Reshaping a minibinder against a DUF6508 protein from Evansella

The surface covered by the binder ran from an extended loop of the target, across a patch of aromatic side chains, to a rim bearing arginines. The target was a DUF6508 domain-containing protein from Evansella, and the binder was a miniprotein of 71 residues. All structures and binding effects described here were computed, and none was measured.

Target sequence: MKNIKEVISYLKYFEDEYRTFYHWDPHERSSEGNIKLSYPKYDDRLNCFINAIYKSGLLMDDYAAHYKGGFTGLTPEKISAADIKELRGMLTFIIRAERFSEGSWAHAAKDKLFYYILKRLNELYKKKK

Starting binder sequence: NRFYFKDEKEYEKYREFQFLMADYLIQNGLDPEKFPDQFGEIFKEFIEENDGSLDSELFIEYIKEYFKRRQ

This is the structural model for those sequences.
């Protein structure tokens, strides 16, 4: 694991109740009035956080072996009780889900899932000392 | 060419169904990352075959049959 302290430092970023993590542009419409598929625009610091995660070694190629709960399983209770492998599985699922379901990072930021994951990571990291 | 939706309800259901399918896949041991290009076609196919329905339970049953056929 590299740069775990940098990743954990984003706790303050995700704790901020007034911070805007993302936005969606107003709908673009065709001449027939149909709505064009669009993608969320992420805050620059959220993108920096994602990059820090990729560089940290926290992501797992075999994450499905450690976490199968999907978005529904990402509750504060389950996150706060996760061991390191399950926690990394939860994180990997969210990070990689963006390629399948655009807005997964937005959902995780809005519903404080990144906050709870980092809080638990910090607890586990401190105990390892 | 580009992916379009007839109204806001269809667009919102597209987003909801993405999350439903991701959950289905991982809960059944399938990595959603391996299917990044398939959702849009499955969604359009579902709408056509179900008379424009946006019912979440019908969609879940549809994707169960979709992946059963590809066993």
């Amino acid at each position: 694991m590299k740069n775990i302290k940098e990743v954990i430092s984003y706790l303050k970023y995700f704790e901020d109740e007034y911070r805007t993590f993302y936005h969606w542009d107003p709908h673009e419409r065709s001449s027939e009035g149909n709505i064009k598929l669009s993608y969320p625009k992420y805050d620059d610091r959220l993108n920096c956080f994602i990059n820090a995660i990729y560089k940290s070694g926290l992501l797992m190629d075999d994450y499905a072996a450690h976490y199968k709960g999907g978005f529904t399983g990402l509750t504060p209770e389950k996150i706060s009780a996760a061991d390191i492998k399950e926690l990394r599985g939860m994180l990997t699922f969210i990070i990689r889900a963006e390629r399948f379901s655009e807005g997964s990072w937005a959902h995780a930021a809005k519903d404080k899932l990144f906050y709870y994951i980092l809080k638990r990571l910090n607890e586990l990291y401190k105990k390892k000392k | 060419n580009r992916f379009y939706f007839k109204d806001e309800k269809e667009y919102e259901k597209y987003r909801e169904f993405q999350f439903l399918m991701a959950d289905y896949l991982i809960q059944n041991g399938l990595d959603p990352e391996k299917f990044p290009d398939q959702f849009g076609e499955i969604f359009k196919e579902f709408i056509e075959e179900n008379d424009g329905s946006l019912d979440s339970e019908l969609f879940i049953e549809y994707i169960k049959e979709y992946f059963k056929r590809r066993q």

In the starting model, binder F3 and F5 paired with target L37 and I35 through backbone hydrogen bonds. The binder's first helix crossed target F71 and the segment from F100 to E102, while its second helix met target R96, R99 and F100. Each trial made replacements in the best design so far, called the reference, and was compared with it. The starting design was the initial reference.

Trial 1 combined F3→M and Q18→F, and the predicted loss was large. Binder F3, in the opening loop, had lain against target L37. Binder Q18, in the first helix, had touched target S101 and hydrogen-bonded to E102 and the backbone of F100. The variant could not be placed reliably on the target. Phenylalanine cannot make glutamine's side-chain hydrogen bonds, but this trial did not separate the replacements.

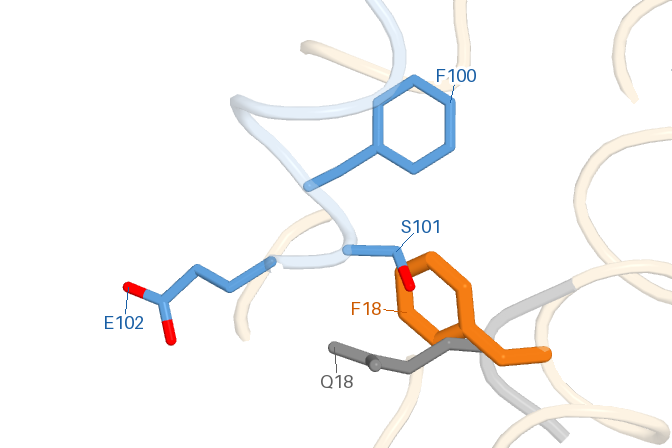
Binder Q18→F is shown with the old side chain in gray, the new one in orange, and target F100, S101 and E102 in blue. Each close-up shows one of several predicted models, with close polar atoms joined by dashes; some don't hold up in repeat predictions, and the text doesn't count them.

Trial 2 made F35→M, which was predicted to be very harmful. Binder F35, in the second helix, had rested against target F100, and with methionine no dependable binding arrangement emerged. A rigid ring may have supported this contact, or the binder's own fold, better than a flexible chain could.

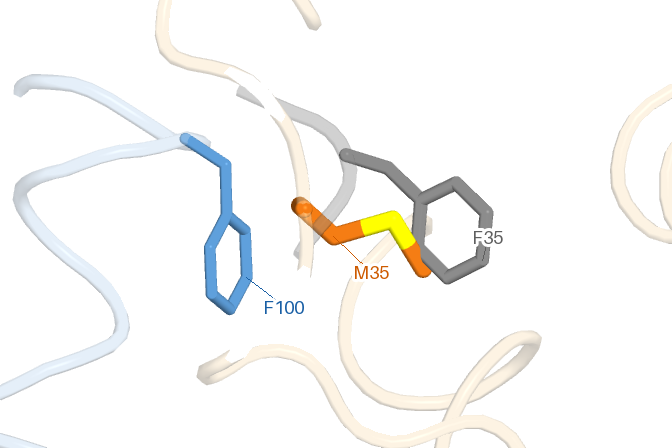
Binder F35→M is shown beside target F100.

In trial 3, Q18→A underperformed by a wide margin in silico. Alanine removed the amide that had linked the binder to target F100 and E102, and the modelled complex became uncertain. Because the replacement stood alone, it implicated the glutamine side chain, probably through its hydrogen bonds.

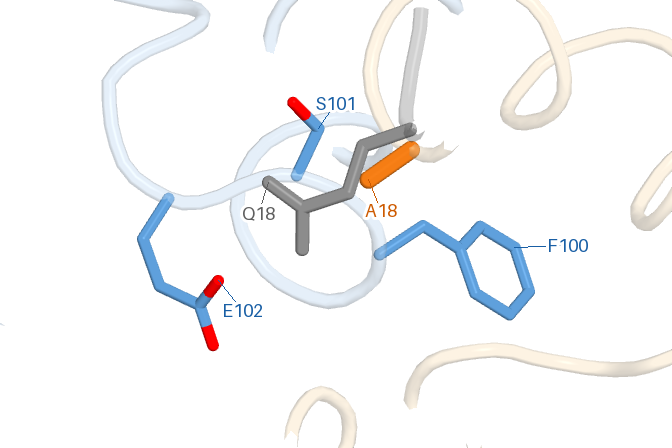
Binder Q18→A is shown with target F100, S101 and E102.

Trial 4 introduced Y14→L, and the variant was predicted to bind much more weakly. Binder Y14, in the first helix, had leaned on target L37, as had binder F3 and F5. Leucine may have been too small to complete that cluster, although the model was too uncertain to show its contacts.

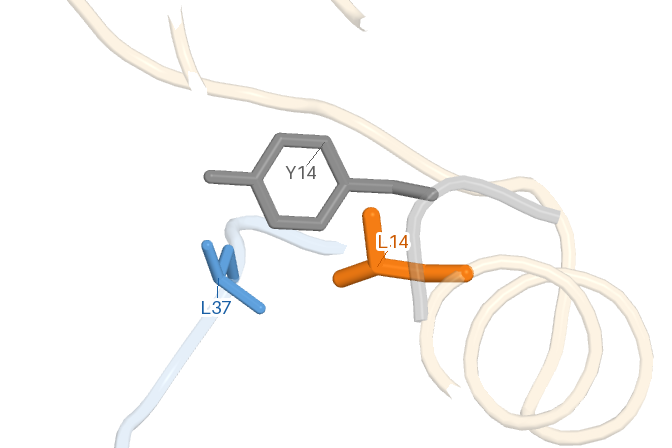
Binder Y14→L is shown next to target L37.

Trial 5 paired E8→N with F39→I and was predicted to be harmless, though it brought no gain. In the first helix, binder N8 kept the glutamate's contact with target I35 but lost H27. In the second, binder I39 met target F100 as the phenylalanine had, suggesting that a branched hydrocarbon could serve there. The starting design remained the reference.

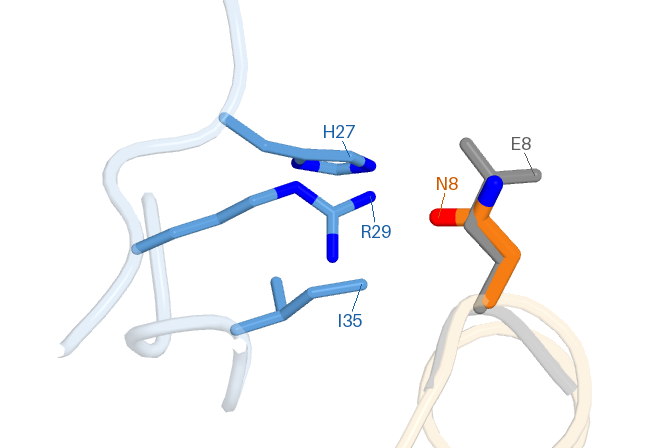
Binder E8→N is shown with target H27, R29 and I35.

In trial 6, K9→R and Q18→R left predicted binding about the same. Neither residue at binder position 9, in the first helix, engaged the target consistently. Binder R18 gave up the hydrogen bond to target F100 but bonded to S101 and the backbone of E102, while binder R15 lost its salt bridge to E102. Arginine, another long hydrogen-bond donor, apparently offered an alternative to glutamine. Neither replacement was kept.

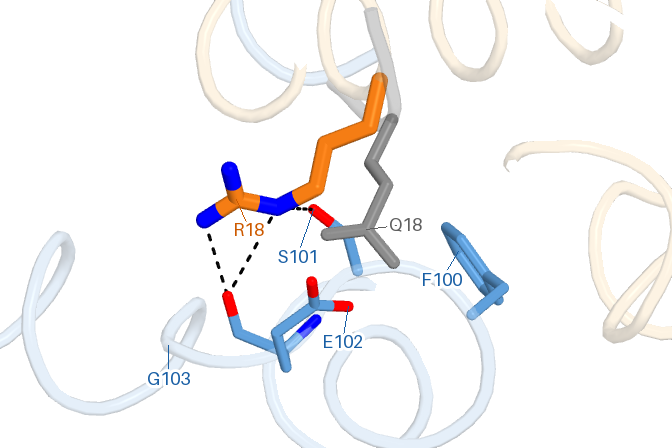
Binder Q18→R is shown with target F100, S101, E102 and G103.

Trial 7 made I26→S and L30→K, for a large predicted gain. Binder I26, late in the first helix, had sat among target Y63, A64, K68 and F93. The smaller serine retained F93 and formed a hydrogen bond to the backbone of target G70. In the following loop, binder L30 had made no lasting contact, and K30 only grazed target A64. Nearby, binder D31 gained a salt bridge to target R96, and binder P32 reached target F93. Less bulk at position 26 may have let this region settle, or lysine may have suited the loop better than leucine. Neither could be credited alone, and both entered the new reference.

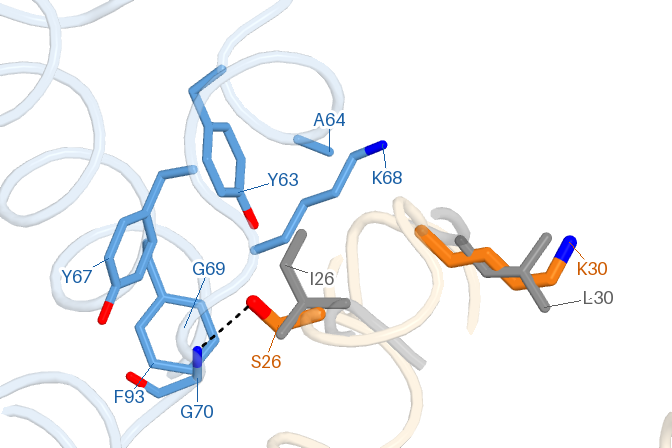
Binder I26→S and L30→K are shown with target residues including Y63, A64, K68, G70 and F93.

Trial 8 combined K9→Y with Q18→A and was predicted to be very harmful. Binder position 9 still had no persistent partner. Binder A18 touched target S101 but lacked the hydrogen bonds to F100 and E102, and neighbouring F19 lost contact with target S101 and H107. Given trial 3, alanine was the likelier cause.

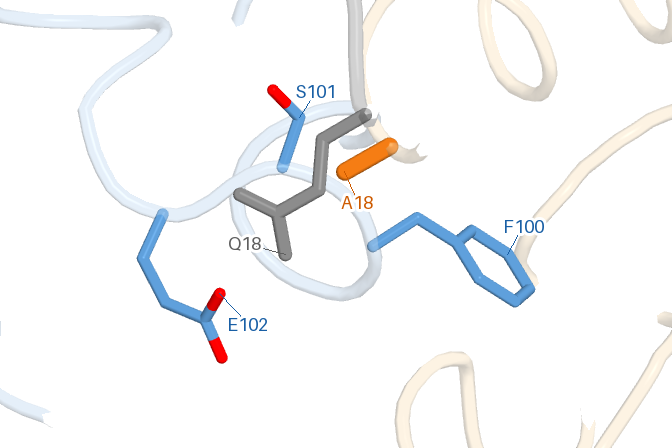
Binder Q18→A is shown facing target F100, S101 and E102.

With Q18→E in trial 9, the binder was predicted to bind more weakly. Glutamate hydrogen-bonded to target S101, but the bonds to F100 and E102 disappeared. It has nearly the shape of glutamine, yet its charged side chain cannot donate a hydrogen bond and would tend to repel target E102, which plausibly explained the loss. Binder R15 also lost its salt bridge to E102, although that had happened without a net penalty in trial 6.

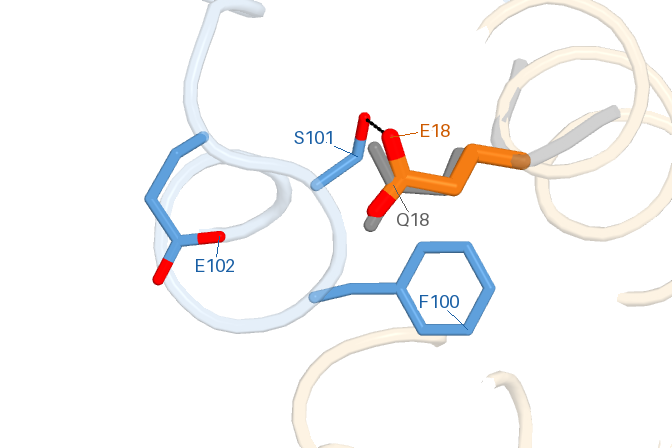
Binder Q18→E is shown with target F100, S101 and E102.

Trial 10 introduced P36→R, which outperformed the reference in silico. Binder P36, in the second helix, had only brushed target R99. Arginine lay against both R99 and F100, while binder L25 lost its contact with F100. No salt bridge was involved, so the benefit may have come from the long side chain covering more surface, or from removing proline from a helix. R36 joined S26 and K30 in the reference.

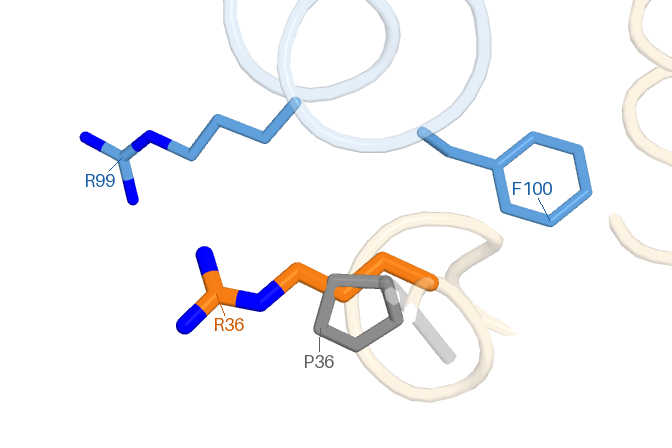
Binder P36→R is shown beside target R99 and F100.

In trial 11, P32→V and F35→Y together were predicted to be neutral. At the start of the second helix, binder P32 had touched target F93 and F100. Valine kept only F93 of these, but its backbone hydrogen-bonded to target Y63. Binder Y35 rested against target F100, which F35 only skimmed in this reference. Tolerance of tyrosine, set against the methionine result, suggested a preference for a ring at position 35. The reference was unchanged.

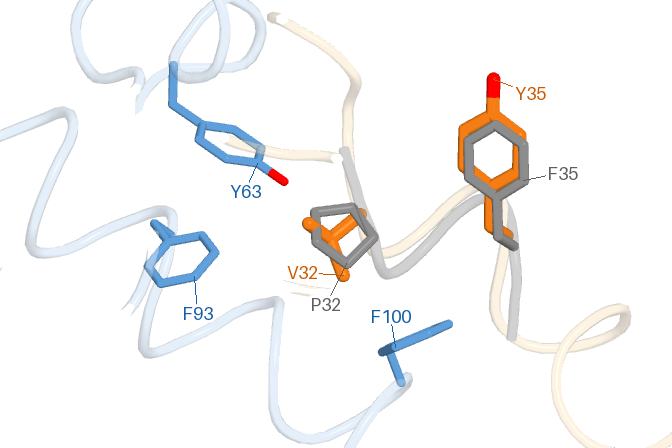
Binder P32→V and F35→Y are shown with target Y63, F93 and F100.

Trial 12 made F39→H and produced a large predicted loss. Histidine still touched target F100, and elsewhere binder F19 lost target S101 while binder Q27 gained target G69. These shifts did not readily explain so large an effect. Since isoleucine had been tolerated in trial 5, the position probably needed a nonpolar side chain more than it needed a ring.

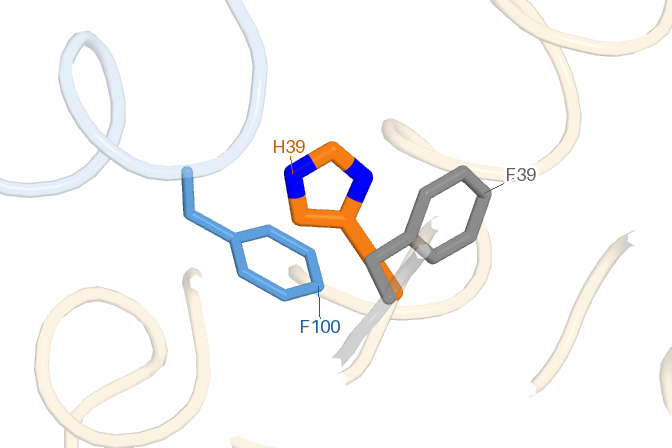
Binder F39→H is shown next to target F100.

Trial 13 tested P32→V alone, with essentially no change in predicted binding. Valine preserved the contacts with target F93 and F100 and again made a backbone hydrogen bond to target Y63. Replacing proline frees a backbone NH but also adds flexibility, and the effects may have cancelled. The reference kept its proline.

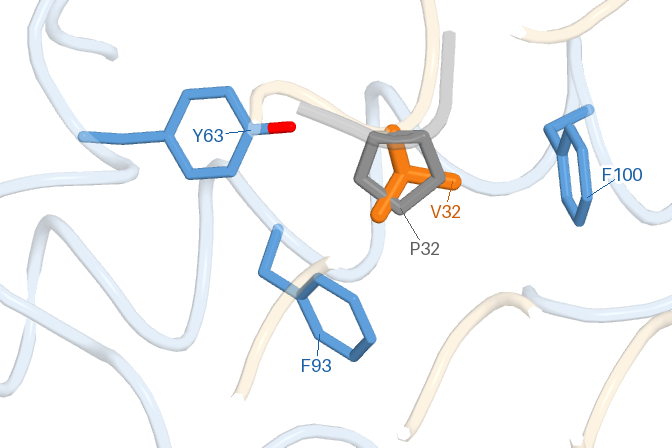
Binder P32→V is shown with target Y63, F93 and F100.

In trial 14, P32→F underperformed severely in silico. The ring reached target Y63, R96 and A97 as well as F93 and F100. However, binder D31 lost its salt bridge to target R96, and binder E33 no longer lay closely against that arginine. The bulky side chain probably crowded its charged neighbours, so that a broader contact made a poorer fit.

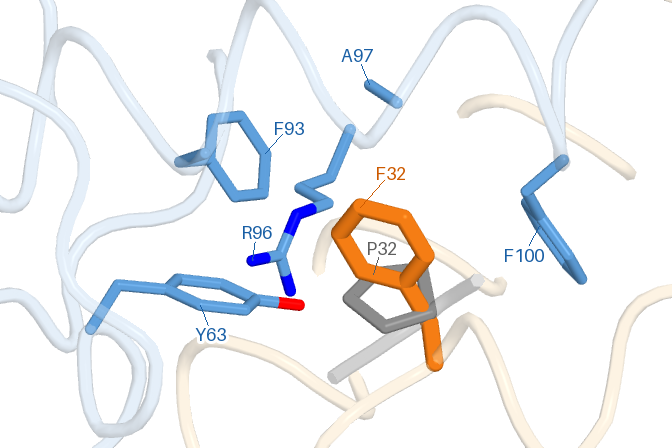
Binder P32→F is shown among target Y63, F93, R96, A97 and F100.

Trial 15 made Y4→E, which was predicted to be harmless. Binder Y4, in the opening loop, had lain across target S30, N34 and K36. Glutamate kept N34 and hydrogen-bonded to S30, but lost K36 and brought its negative charge near target E32. The new bond may have offset these costs, and the replacement was not adopted.

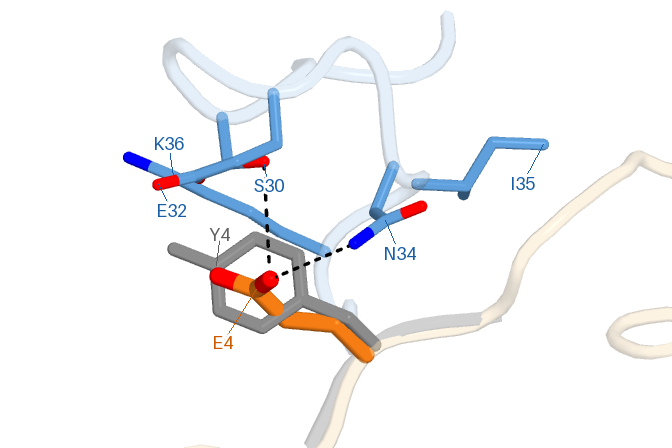
Binder Y4→E is shown with target S30, E32, N34, I35 and K36.

Trial 16 paired E33→A with F39→H, and much weaker binding was predicted. In the second helix, binder A33 still touched target R96 and R99 but could not form the glutamate's salt bridges, although binder D37 picked up one with R99. Binder H39 no longer held contact with target F100. Because F39→H alone had caused a large predicted loss, the cost of removing E33 remained unknown.

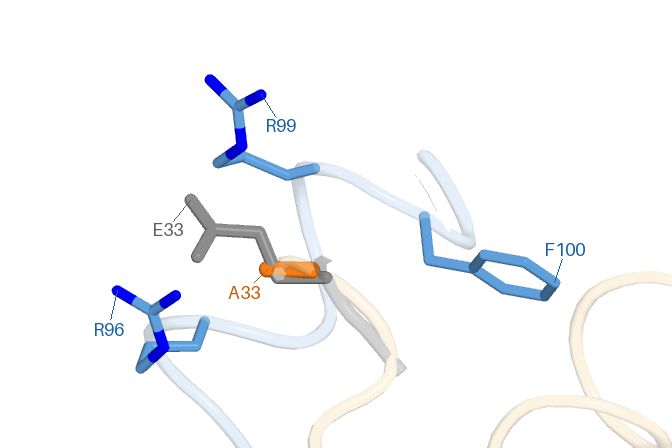
Binder E33→A is shown with target R96, R99 and F100.

In trial 17, Y11→T performed about as well as the reference in silico. Binder Y11, in the first helix, had touched target H27, I35 and L37 and hydrogen-bonded to S38. Threonine retained only I35, and binder F3 also lost its backbone pairing with target L37. The contacts did not explain why these losses cost so little. The reference kept its tyrosine.

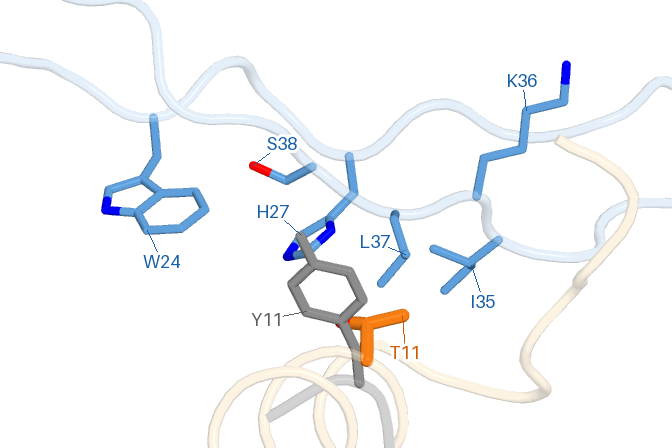
Binder Y11→T is shown with target residues including H27, I35, L37 and S38.

Trial 18 introduced P32→I and brought neither a clear predicted gain nor a loss. Isoleucine kept target F93, exchanged F100 for A97, and made a backbone hydrogen bond to target Y63. Like valine, and unlike phenylalanine, it spared the salt bridge between binder D31 and target R96, consistent with a size limit at this position. It was not carried forward.

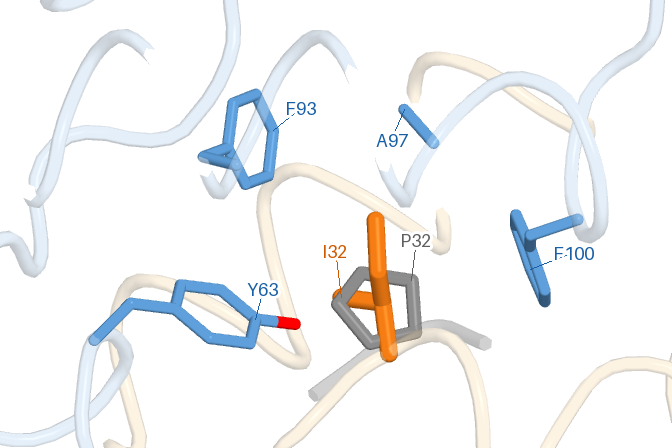
Binder P32→I is shown with target Y63, F93, A97 and F100.

The best design overall was the one from trial 10, carrying I26→S, L30→K and P36→R. It was predicted to bind much more tightly than the starting design, and its interface was modelled with confidence.

Final binder sequence: NRFYFKDEKEYEKYREFQFLMADYLSQNGKDPEKFRDQFGEIFKEFIEENDGSLDSELFIEYIKEYFKRRQ

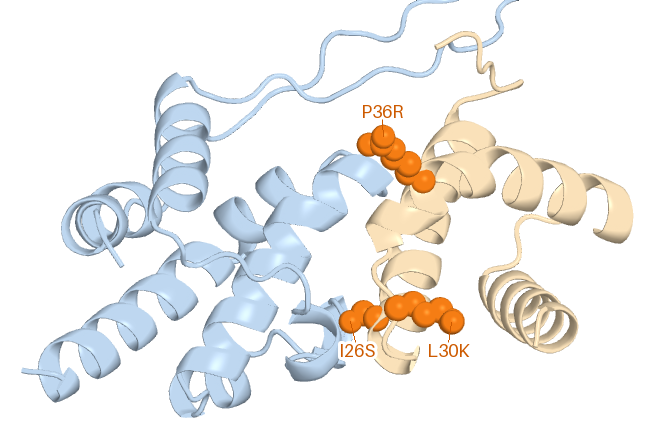
The whole final complex is shown with the target in pale blue, the binder in pale orange, and the side chains that differ from the start as orange spheres.

Against this target, the predictions favored a binder that surrounded target F100 with nonpolar surface and made polar contacts on either side. That meant a hydrophobic residue at binder position 39, an aromatic ring at 35, arginine rather than proline at 36, and a compact nonpolar residue such as proline, valine or isoleucine at 32. On one side, binder position 18 called for a long hydrogen-bond donor able to reach target E102, either glutamine or apparently arginine. On the other, binder S26 and K30 were favored as a pair, in a design where binder D31 and E33 met the target's arginines. Along the target's extended loop, tyrosine was preferred to leucine at binder position 14, whereas positions 4 and 11 accepted smaller polar residues. The predictions also disfavored alanine or glutamate at binder position 18, phenylalanine at 32, methionine at 35 and histidine at 39.